The target is a DUF1508 domain-containing protein from a Gammaproteobacteria bacterium, a family whose name simply marks its function as unknown:
MAVFEMKKDDKGFRFVLKTDSGQVLANSEIYTNKSSAQNGIDSIKKNAVDPEQYEVAQRQDGKYFFSLKAKNHQPVAHSLQYRNEVAVNKGMALMQKVASEAEVIDRS

The binder is a nanobody, and this is the version the trials start from:
QVQLQESGGGLVQPGGSLRLSCAASGTISSLYIMGWYRQAPGKERELVASITGDDTTYYAESVEGRFTISRDNVKNTLYLQMNSLKPEDTAMYYCRDAFRRSWGQGTQVTVSS

Residue numbers run sequentially along each chain, so they won't match standard antibody numbering. Everything here about structure and binding is computed; nothing has been measured.

The site on the target is a mixed surface. Helix residues A48, P51, E52, E85, V86, V88, N89, K90, M92, A93, Q96 and K97 supply much of it, strand residues Y54, E55, V56 and Y64 sit alongside, and V49 and D50 lie in a loop. So there are greasy patches ringed by acidic and polar groups. In the starting model, binder I33 (CDR1) sits on the target's P51, Y54, M92, A93 and Q96, while binder F99 (CDR3) covers its V56, Y64 and E85. Binder arginines 96, 100 and 101 pair with target acids, and binder D54 (CDR2) pairs with the target's K97.

Each trial below is compared with the reference, meaning the best design so far. Try guessing each outcome from the substitution before reading on.

The first trial is G35Q, at the end of CDR1. Applied to this binder, it yields a much looser predicted binder of the target, so the reference stays. G35 only grazes the target's P51, and with glutamine there the model no longer places the residue reliably. A likely reason is size: a long polar side chain replaces no side chain at all, where the two proteins are already close.

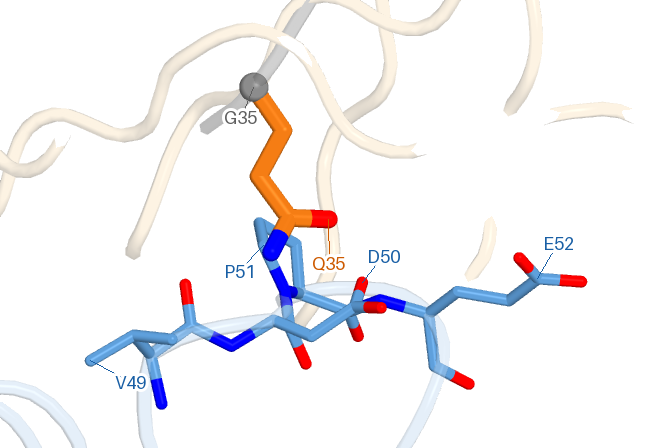
Close-up of G35Q laid onto the earlier design's pose, with the old side chain in gray, the new one in orange and target residues V49, D50, P51 and E52 in blue. Dashes in these pictures mark polar contacts in a single prediction; the description keeps to bonds found in a majority of the models.

Next is A98W, in CDR3. As far as predicted binding goes, it is strongly detrimental, and the reference is unchanged. A98 is a small residue resting on the target's P51 and M92. The tryptophan has no dependable modelled position, probably because so large a ring system doesn't fit in the space an alanine occupied.

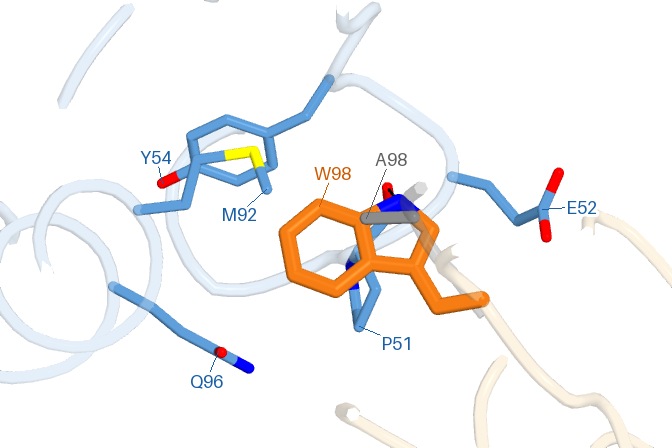
Close-up of A98W, with target residues P51, E52, Y54, M92 and Q96.

The third trial changes three neighbours in CDR2 together: T52S+G53S+D54E. In this variant the predicted interaction with the target is strengthened, and it becomes the reference. The contacts don't make the reason obvious. S52 keeps the target's A93 but drops Q96, S53 lightly touches A93, and E54 gives up the salt bridge to K97 for a light touch on A93. F99 also lets go of Y64. The visible gain is an H-bond from the binder's T56 backbone to the target's Q96. Since the three came together, none can be credited alone.

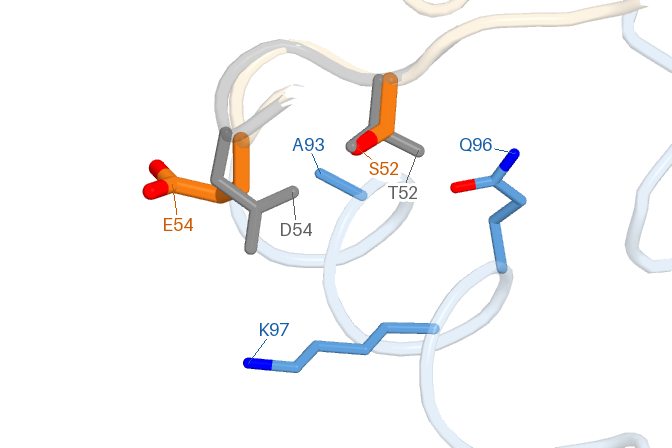
Close-up of T52S and D54E, with target residues A93, Q96 and K97.

Y58F removes a hydroxyl at the far end of CDR2. Seemingly, the variant's predicted affinity is about the same as the reference's, so it isn't carried forward. Both rings pack on the target's V49, although F99 loses its packing on V56. The simplest inference is that the hydroxyl does little here, since the contact with V49 is a nonpolar one.

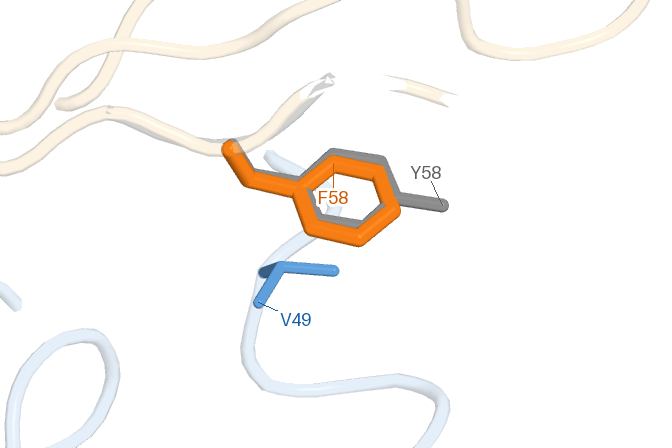
Close-up of Y58F, with target residue V49.

Now Y32L+M34W+F99I, two substitutions in CDR1 and one in CDR3. The combination compromises predicted affinity, plainly though not drastically, and the reference stays. In the reference, Y32 H-bonds to the target's E85 and packs on N89; L32 keeps only the packing, as leucine has no polar group to offer. W34 touches P51 as lightly as M34 did. I99 merely grazes V56 and N89, where F99 packed on V56 and E85. The T56 backbone H-bond to Q96 goes too. The trial can't say which change costs most.

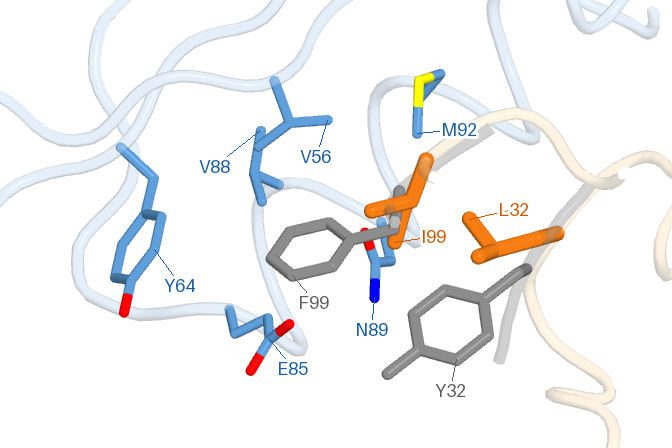
Close-up of F99I and Y32L, with target residues V56, Y64, E85, V88, N89 and M92.

M34Y tests one CDR1 position by itself. In silico, the variant's affinity declines sharply relative to the reference, which is kept. Methionine and tyrosine make the same slight contact with the target's P51, and the only listed loss is the T56 backbone H-bond to Q96. That seems too little to explain so large a drop, so the cause stays open.

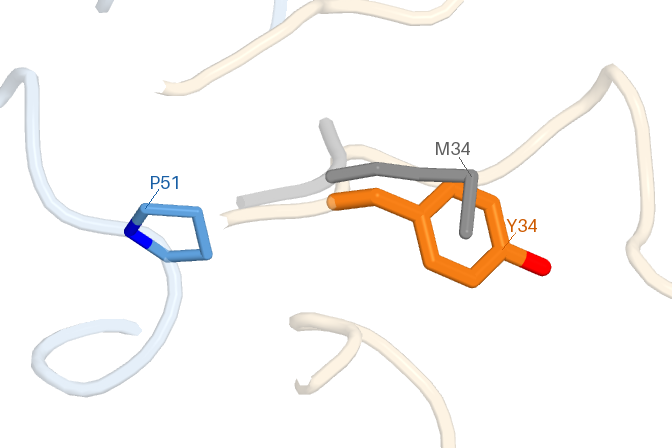
Close-up of M34Y, with target residue P51.

S50L is at the start of CDR2. Applied to this binder, it yields a far looser predicted binder of the target, and the reference holds. S50's side chain H-bonds to the backbone of the target's V49 and the residue packs on P51. Leucine can't make that H-bond and is bulkier, and the model can't settle where it goes. Either property could be the problem.

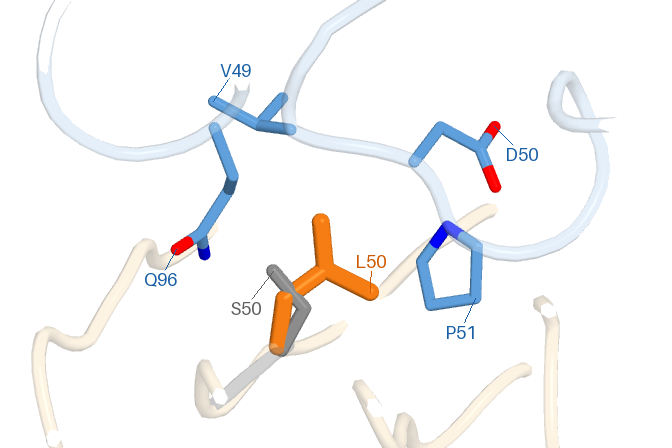
Close-up of S50L laid onto the earlier design's pose, with target residues V49, D50, P51 and Q96.

Y32N+G35N+S50N puts asparagine at three positions. As far as predicted binding is concerned, the set is severely detrimental, and the reference remains. None of the three asparagines is placed with any certainty. What is at stake is Y32's H-bond to the target's E85 and packing on N89, plus S50's contacts with V49 and P51. Asparagine is polar but lacks tyrosine's ring, which may matter at 32; the separate contributions can't be untangled.

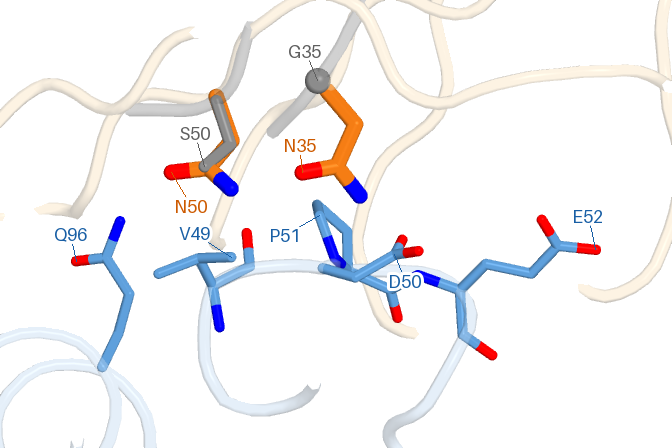
Close-up of S50N and G35N laid onto the earlier design's pose, with target residues V49, D50, P51, E52 and Q96.

The next trial is M34K+S50D+F99I. In this variant the predicted interaction with the target is greatly weakened, so the reference is retained. All three new side chains lack a trustworthy modelled position. One plausible factor is charge: an aspartate at binder position 50 would sit near the target's own acidic D50. With three substitutions at once, that is only one candidate.

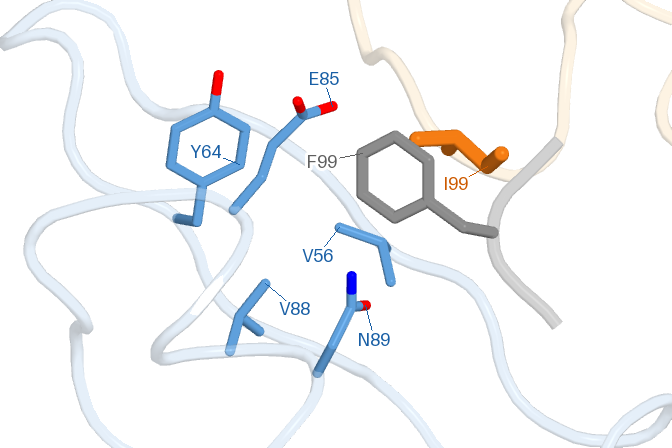
Close-up of F99I, with target residues V56, Y64, E85, V88 and N89.

I33W enlarges a central CDR1 residue. Seemingly, the variant's predicted affinity is higher than the reference's, and it takes over as the reference. I33 packed on the target's P51, Y54, M92, A93 and Q96. W33 keeps all of these but A93 and adds V49 and D50. Around it, Y32 now packs on E85 and V86, and binder R45 forms a salt bridge with the target's E52, while S50's H-bond to V49 and T56's to Q96 disappear. The broader aromatic surface probably helps by covering more of this mostly nonpolar patch.

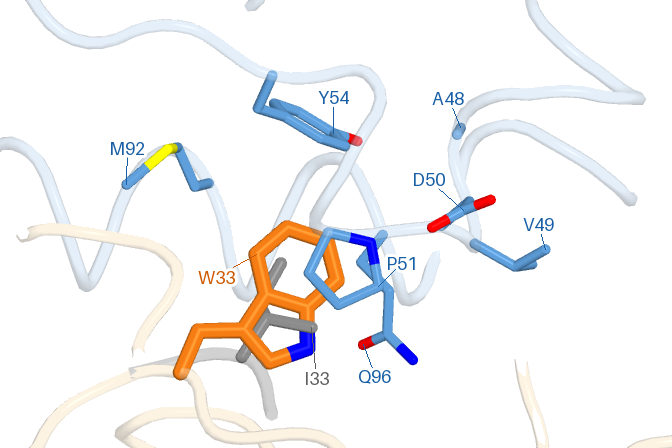
Close-up of I33W, with target residues A48, V49, D50, P51, Y54, M92 and Q96.

S50V+S52F+Y58K spreads three substitutions through CDR2. Together they badly compromise predicted affinity, and the reference stays. Yet contacts remain: V50 still packs on the target's P51, K58 on V49, and F52 swaps A93 for P51 and Q96. Y37 and R96 even gain polar contacts with E52. Against that, W33 loses V49 and D50, and Y32 loses V86. Perhaps the added bulk in CDR2 pushes neighbours out of place.

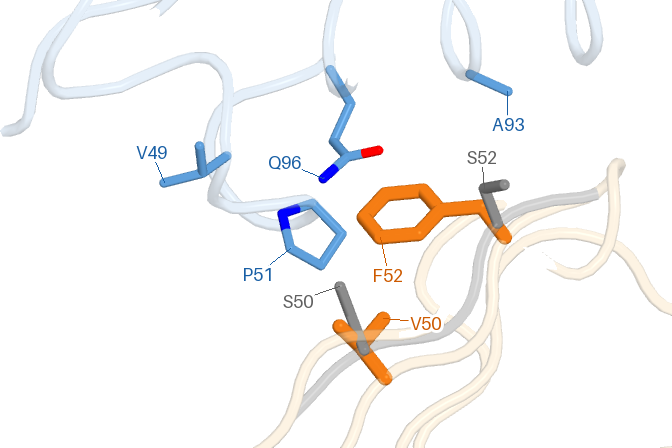
Close-up of S52F and S50V, with target residues V49, P51, A93 and Q96.

Next, Y32S+S53Y+Y58F. In silico, the variant's affinity falls far below the reference's, which is kept. S32 makes no lasting contact, giving up an H-bond to the target's E85 and packing on E85, V86 and N89. Y53 packs on K90 but loses S53's H-bond to the backbone of N89, and E54 lets go of K90 and A93. F58 still packs on V49. Serine is too small to replace tyrosine's reach, a likely part of the loss, though Y53 may share the blame.

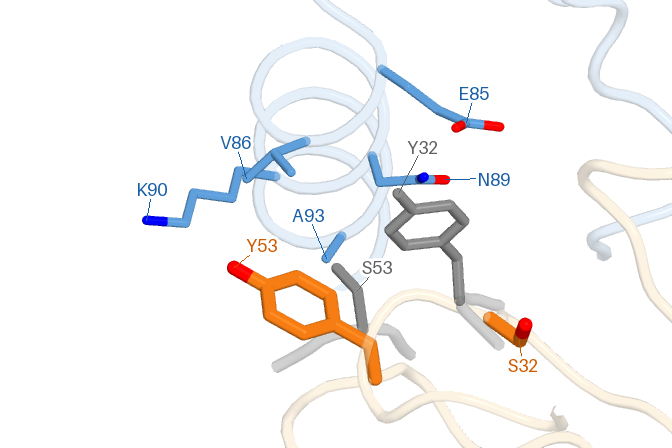
Close-up of S53Y and Y32S, with target residues E85, V86, N89, K90 and A93.

R96F swaps a charged CDR3 side chain for an aromatic one. Applied to this binder, it yields a tighter predicted binder of the target and becomes the reference. In the preceding reference, R96 only skims the target's E52; F96 packs on both P51 and E52. R101 also gains side-chain H-bonds to the backbone of E52 and Y54. The likely benefit is a nonpolar ring against proline, replacing an arginine that was making little use of its charge.

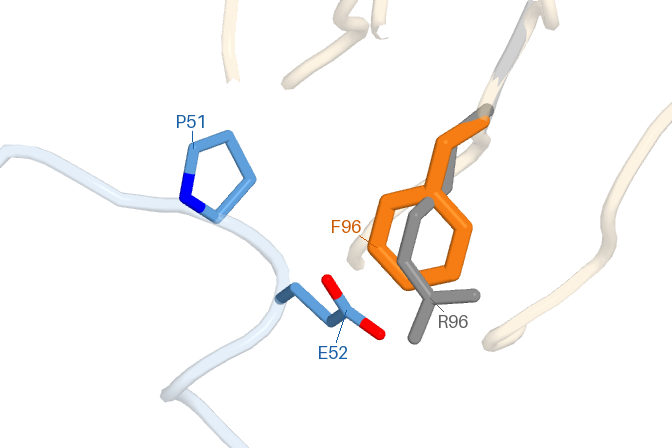
Close-up of R96F, with target residues P51 and E52.

Y58P returns to the end of CDR2. As far as predicted binding goes, it is roughly neutral, so the reference doesn't change. P58 trades packing on the target's V49 for a slight touch on Q96, W33 also loses V49, and L47 loses D50. That such losses cost nothing noticeable suggests this edge of the interface contributes little.

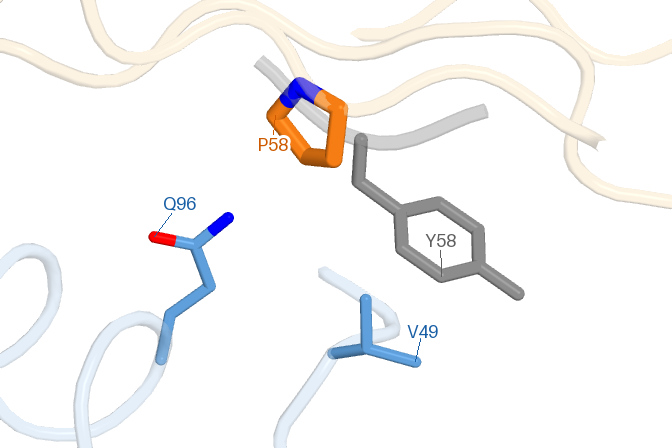
Close-up of Y58P, with target residues V49 and Q96.

Y32R+S53A+F99P alters all three CDRs. In this variant the predicted interaction with the target is weakened severely, and the reference stands. R32 just brushes V86 and N89, without the H-bond to E85. A53 has no lasting contact, as alanine can't H-bond to N89's backbone through its side chain. P99 grazes E85 and N89, where F99 packed on V56, Y64, E85, V88 and N89. Losing that aromatic ring is a probable contributor, but not an isolated one.

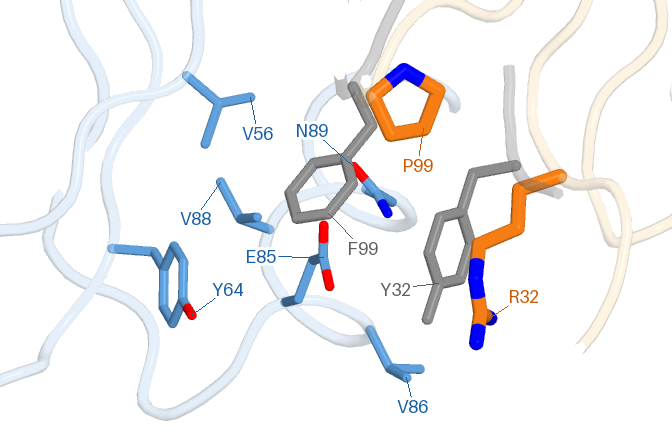
Close-up of F99P and Y32R, with target residues V56, Y64, E85, V86, V88 and N89.

F99L tests that CDR3 position alone. Seemingly, the variant's predicted affinity is lower than the reference's, by a clear but not extreme margin, so it is set aside. L99 keeps the target's V56 and E85 but loses Y64, V88 and N89. S50 and T56 pick up contacts with V49 and Q96, without making up the difference. Leucine is greasy too, so the inference is that the size and flatness of the aromatic ring matter here.

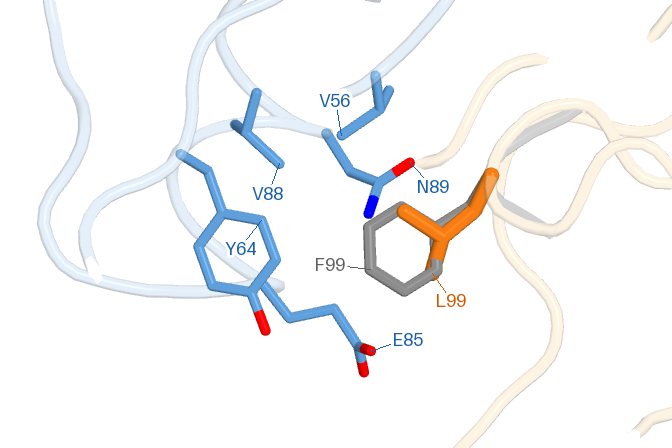
Close-up of F99L, with target residues V56, Y64, E85, V88 and N89.

S52P+A98V+F99G is another triple. It heavily compromises predicted affinity, and the reference is unchanged. P52 keeps A93, and V98 packs on P51 and M92, so neither loses its own contacts. G99, with no side chain, is left only skimming V56. S29 loses its H-bond to E85, and W33 loses V49 and D50. The missing ring at 99 is the most visible deficit, though the trial doesn't isolate it.

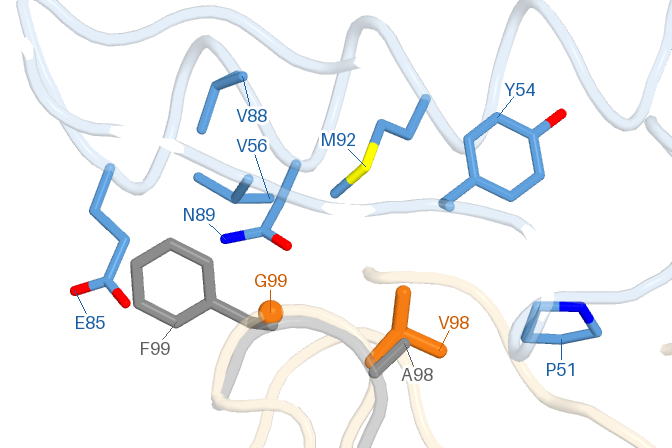
Close-up of F99G and A98V, with target residues P51, Y54, V56, E85, V88, N89 and M92.

W33L shrinks the CDR1 tryptophan. In silico, the variant's affinity is about on par with the reference's, so W33 stays. L33 packs only on the target's P51 and Y54, and Y32 loses V86, but S50 H-bonds to the backbone of V49 and to Q96. Those polar contacts may offset the lost surface; either way, a nonpolar residue seems to suffice here.

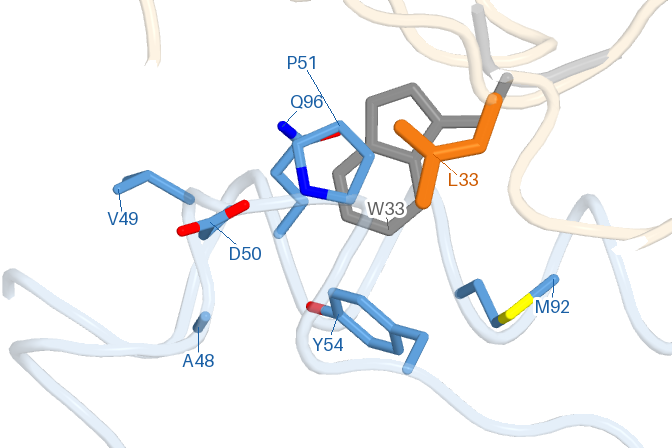
Close-up of W33L, with target residues A48, V49, D50, P51, Y54, M92 and Q96.

Finally, Y58F+F96V+F99W. Applied to this binder, the set yields a much looser predicted binder of the target, and the reference holds. W99 keeps every contact of F99 and adds M92, so contacts at 99 don't explain the result. V96 loses P51 and only skims E52, while R101 and S29 lose H-bonds to E52 and E85. Valine's smaller surface at 96 may contribute, but the cause isn't separated.

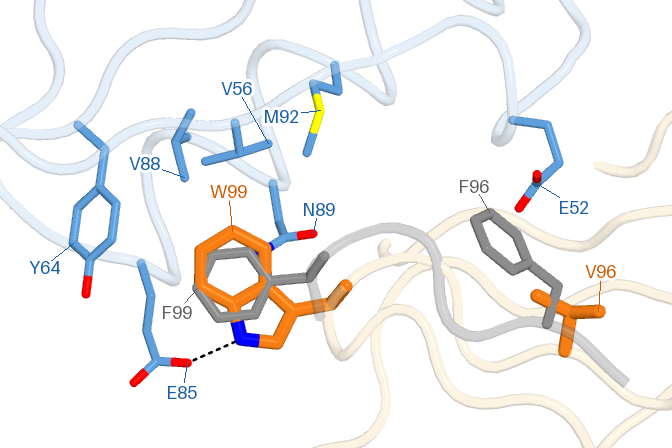
Close-up of F99W and F96V, with target residues E52, V56, Y64, E85, V88, N89 and M92.

The overall best is therefore the design from the R96F trial, which carries I33W, T52S, G53S, D54E and R96F and is predicted to bind far better than the start:
QVQLQESGGGLVQPGGSLRLSCAASGTISSLYWMGWYRQAPGKERELVASISSEDTTYYAESVEGRFTISRDNVKNTLYLQMNSLKPEDTAMYYCFDAFRRSWGQGTQVTVSS

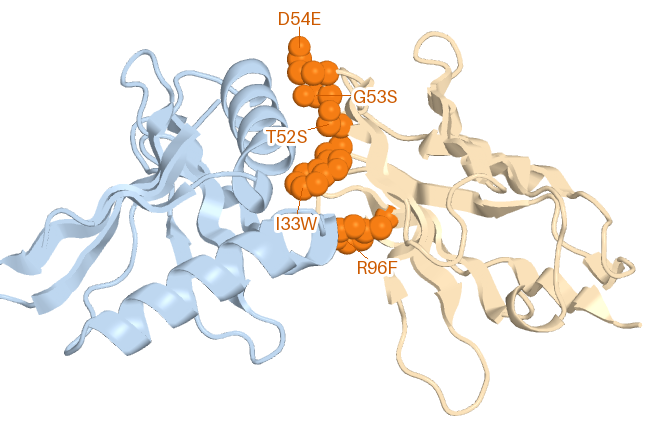
The whole final complex, with the target in pale blue, the binder in pale orange and the side chains that differ from the start as orange spheres.

So what does this target want from a binder, as far as the predictions go?

They favor nonpolar surface in the middle. Position 33 should be sizeable and nonpolar: tryptophan improved on isoleucine, though leucine later did about as well as tryptophan. Position 96 favors phenylalanine over arginine, set against the target's P51 and E52. Position 99 favors phenylalanine against V56, Y64, E85, V88 and N89; leucine alone was worse, and isoleucine, proline, glycine and tryptophan appeared only in losing combinations.

Around that core, keep tyrosine at 32 for E85, V86 and N89. Every replacement there lost, but always in company, so this is a softer lesson. The serine, serine, glutamate set at 52 to 54 is favored as a group. Position 58 is forgiving, accepting phenylalanine or proline with little predicted change.

What to avoid is mainly bulk at tight spots. Glutamine at 35, leucine at 50 and tryptophan at 98 each did great predicted harm alone, so glycine, serine and alanine are the safer choices there. Leave methionine at 34 too: tyrosine alone was very costly, for reasons the contacts don't reveal.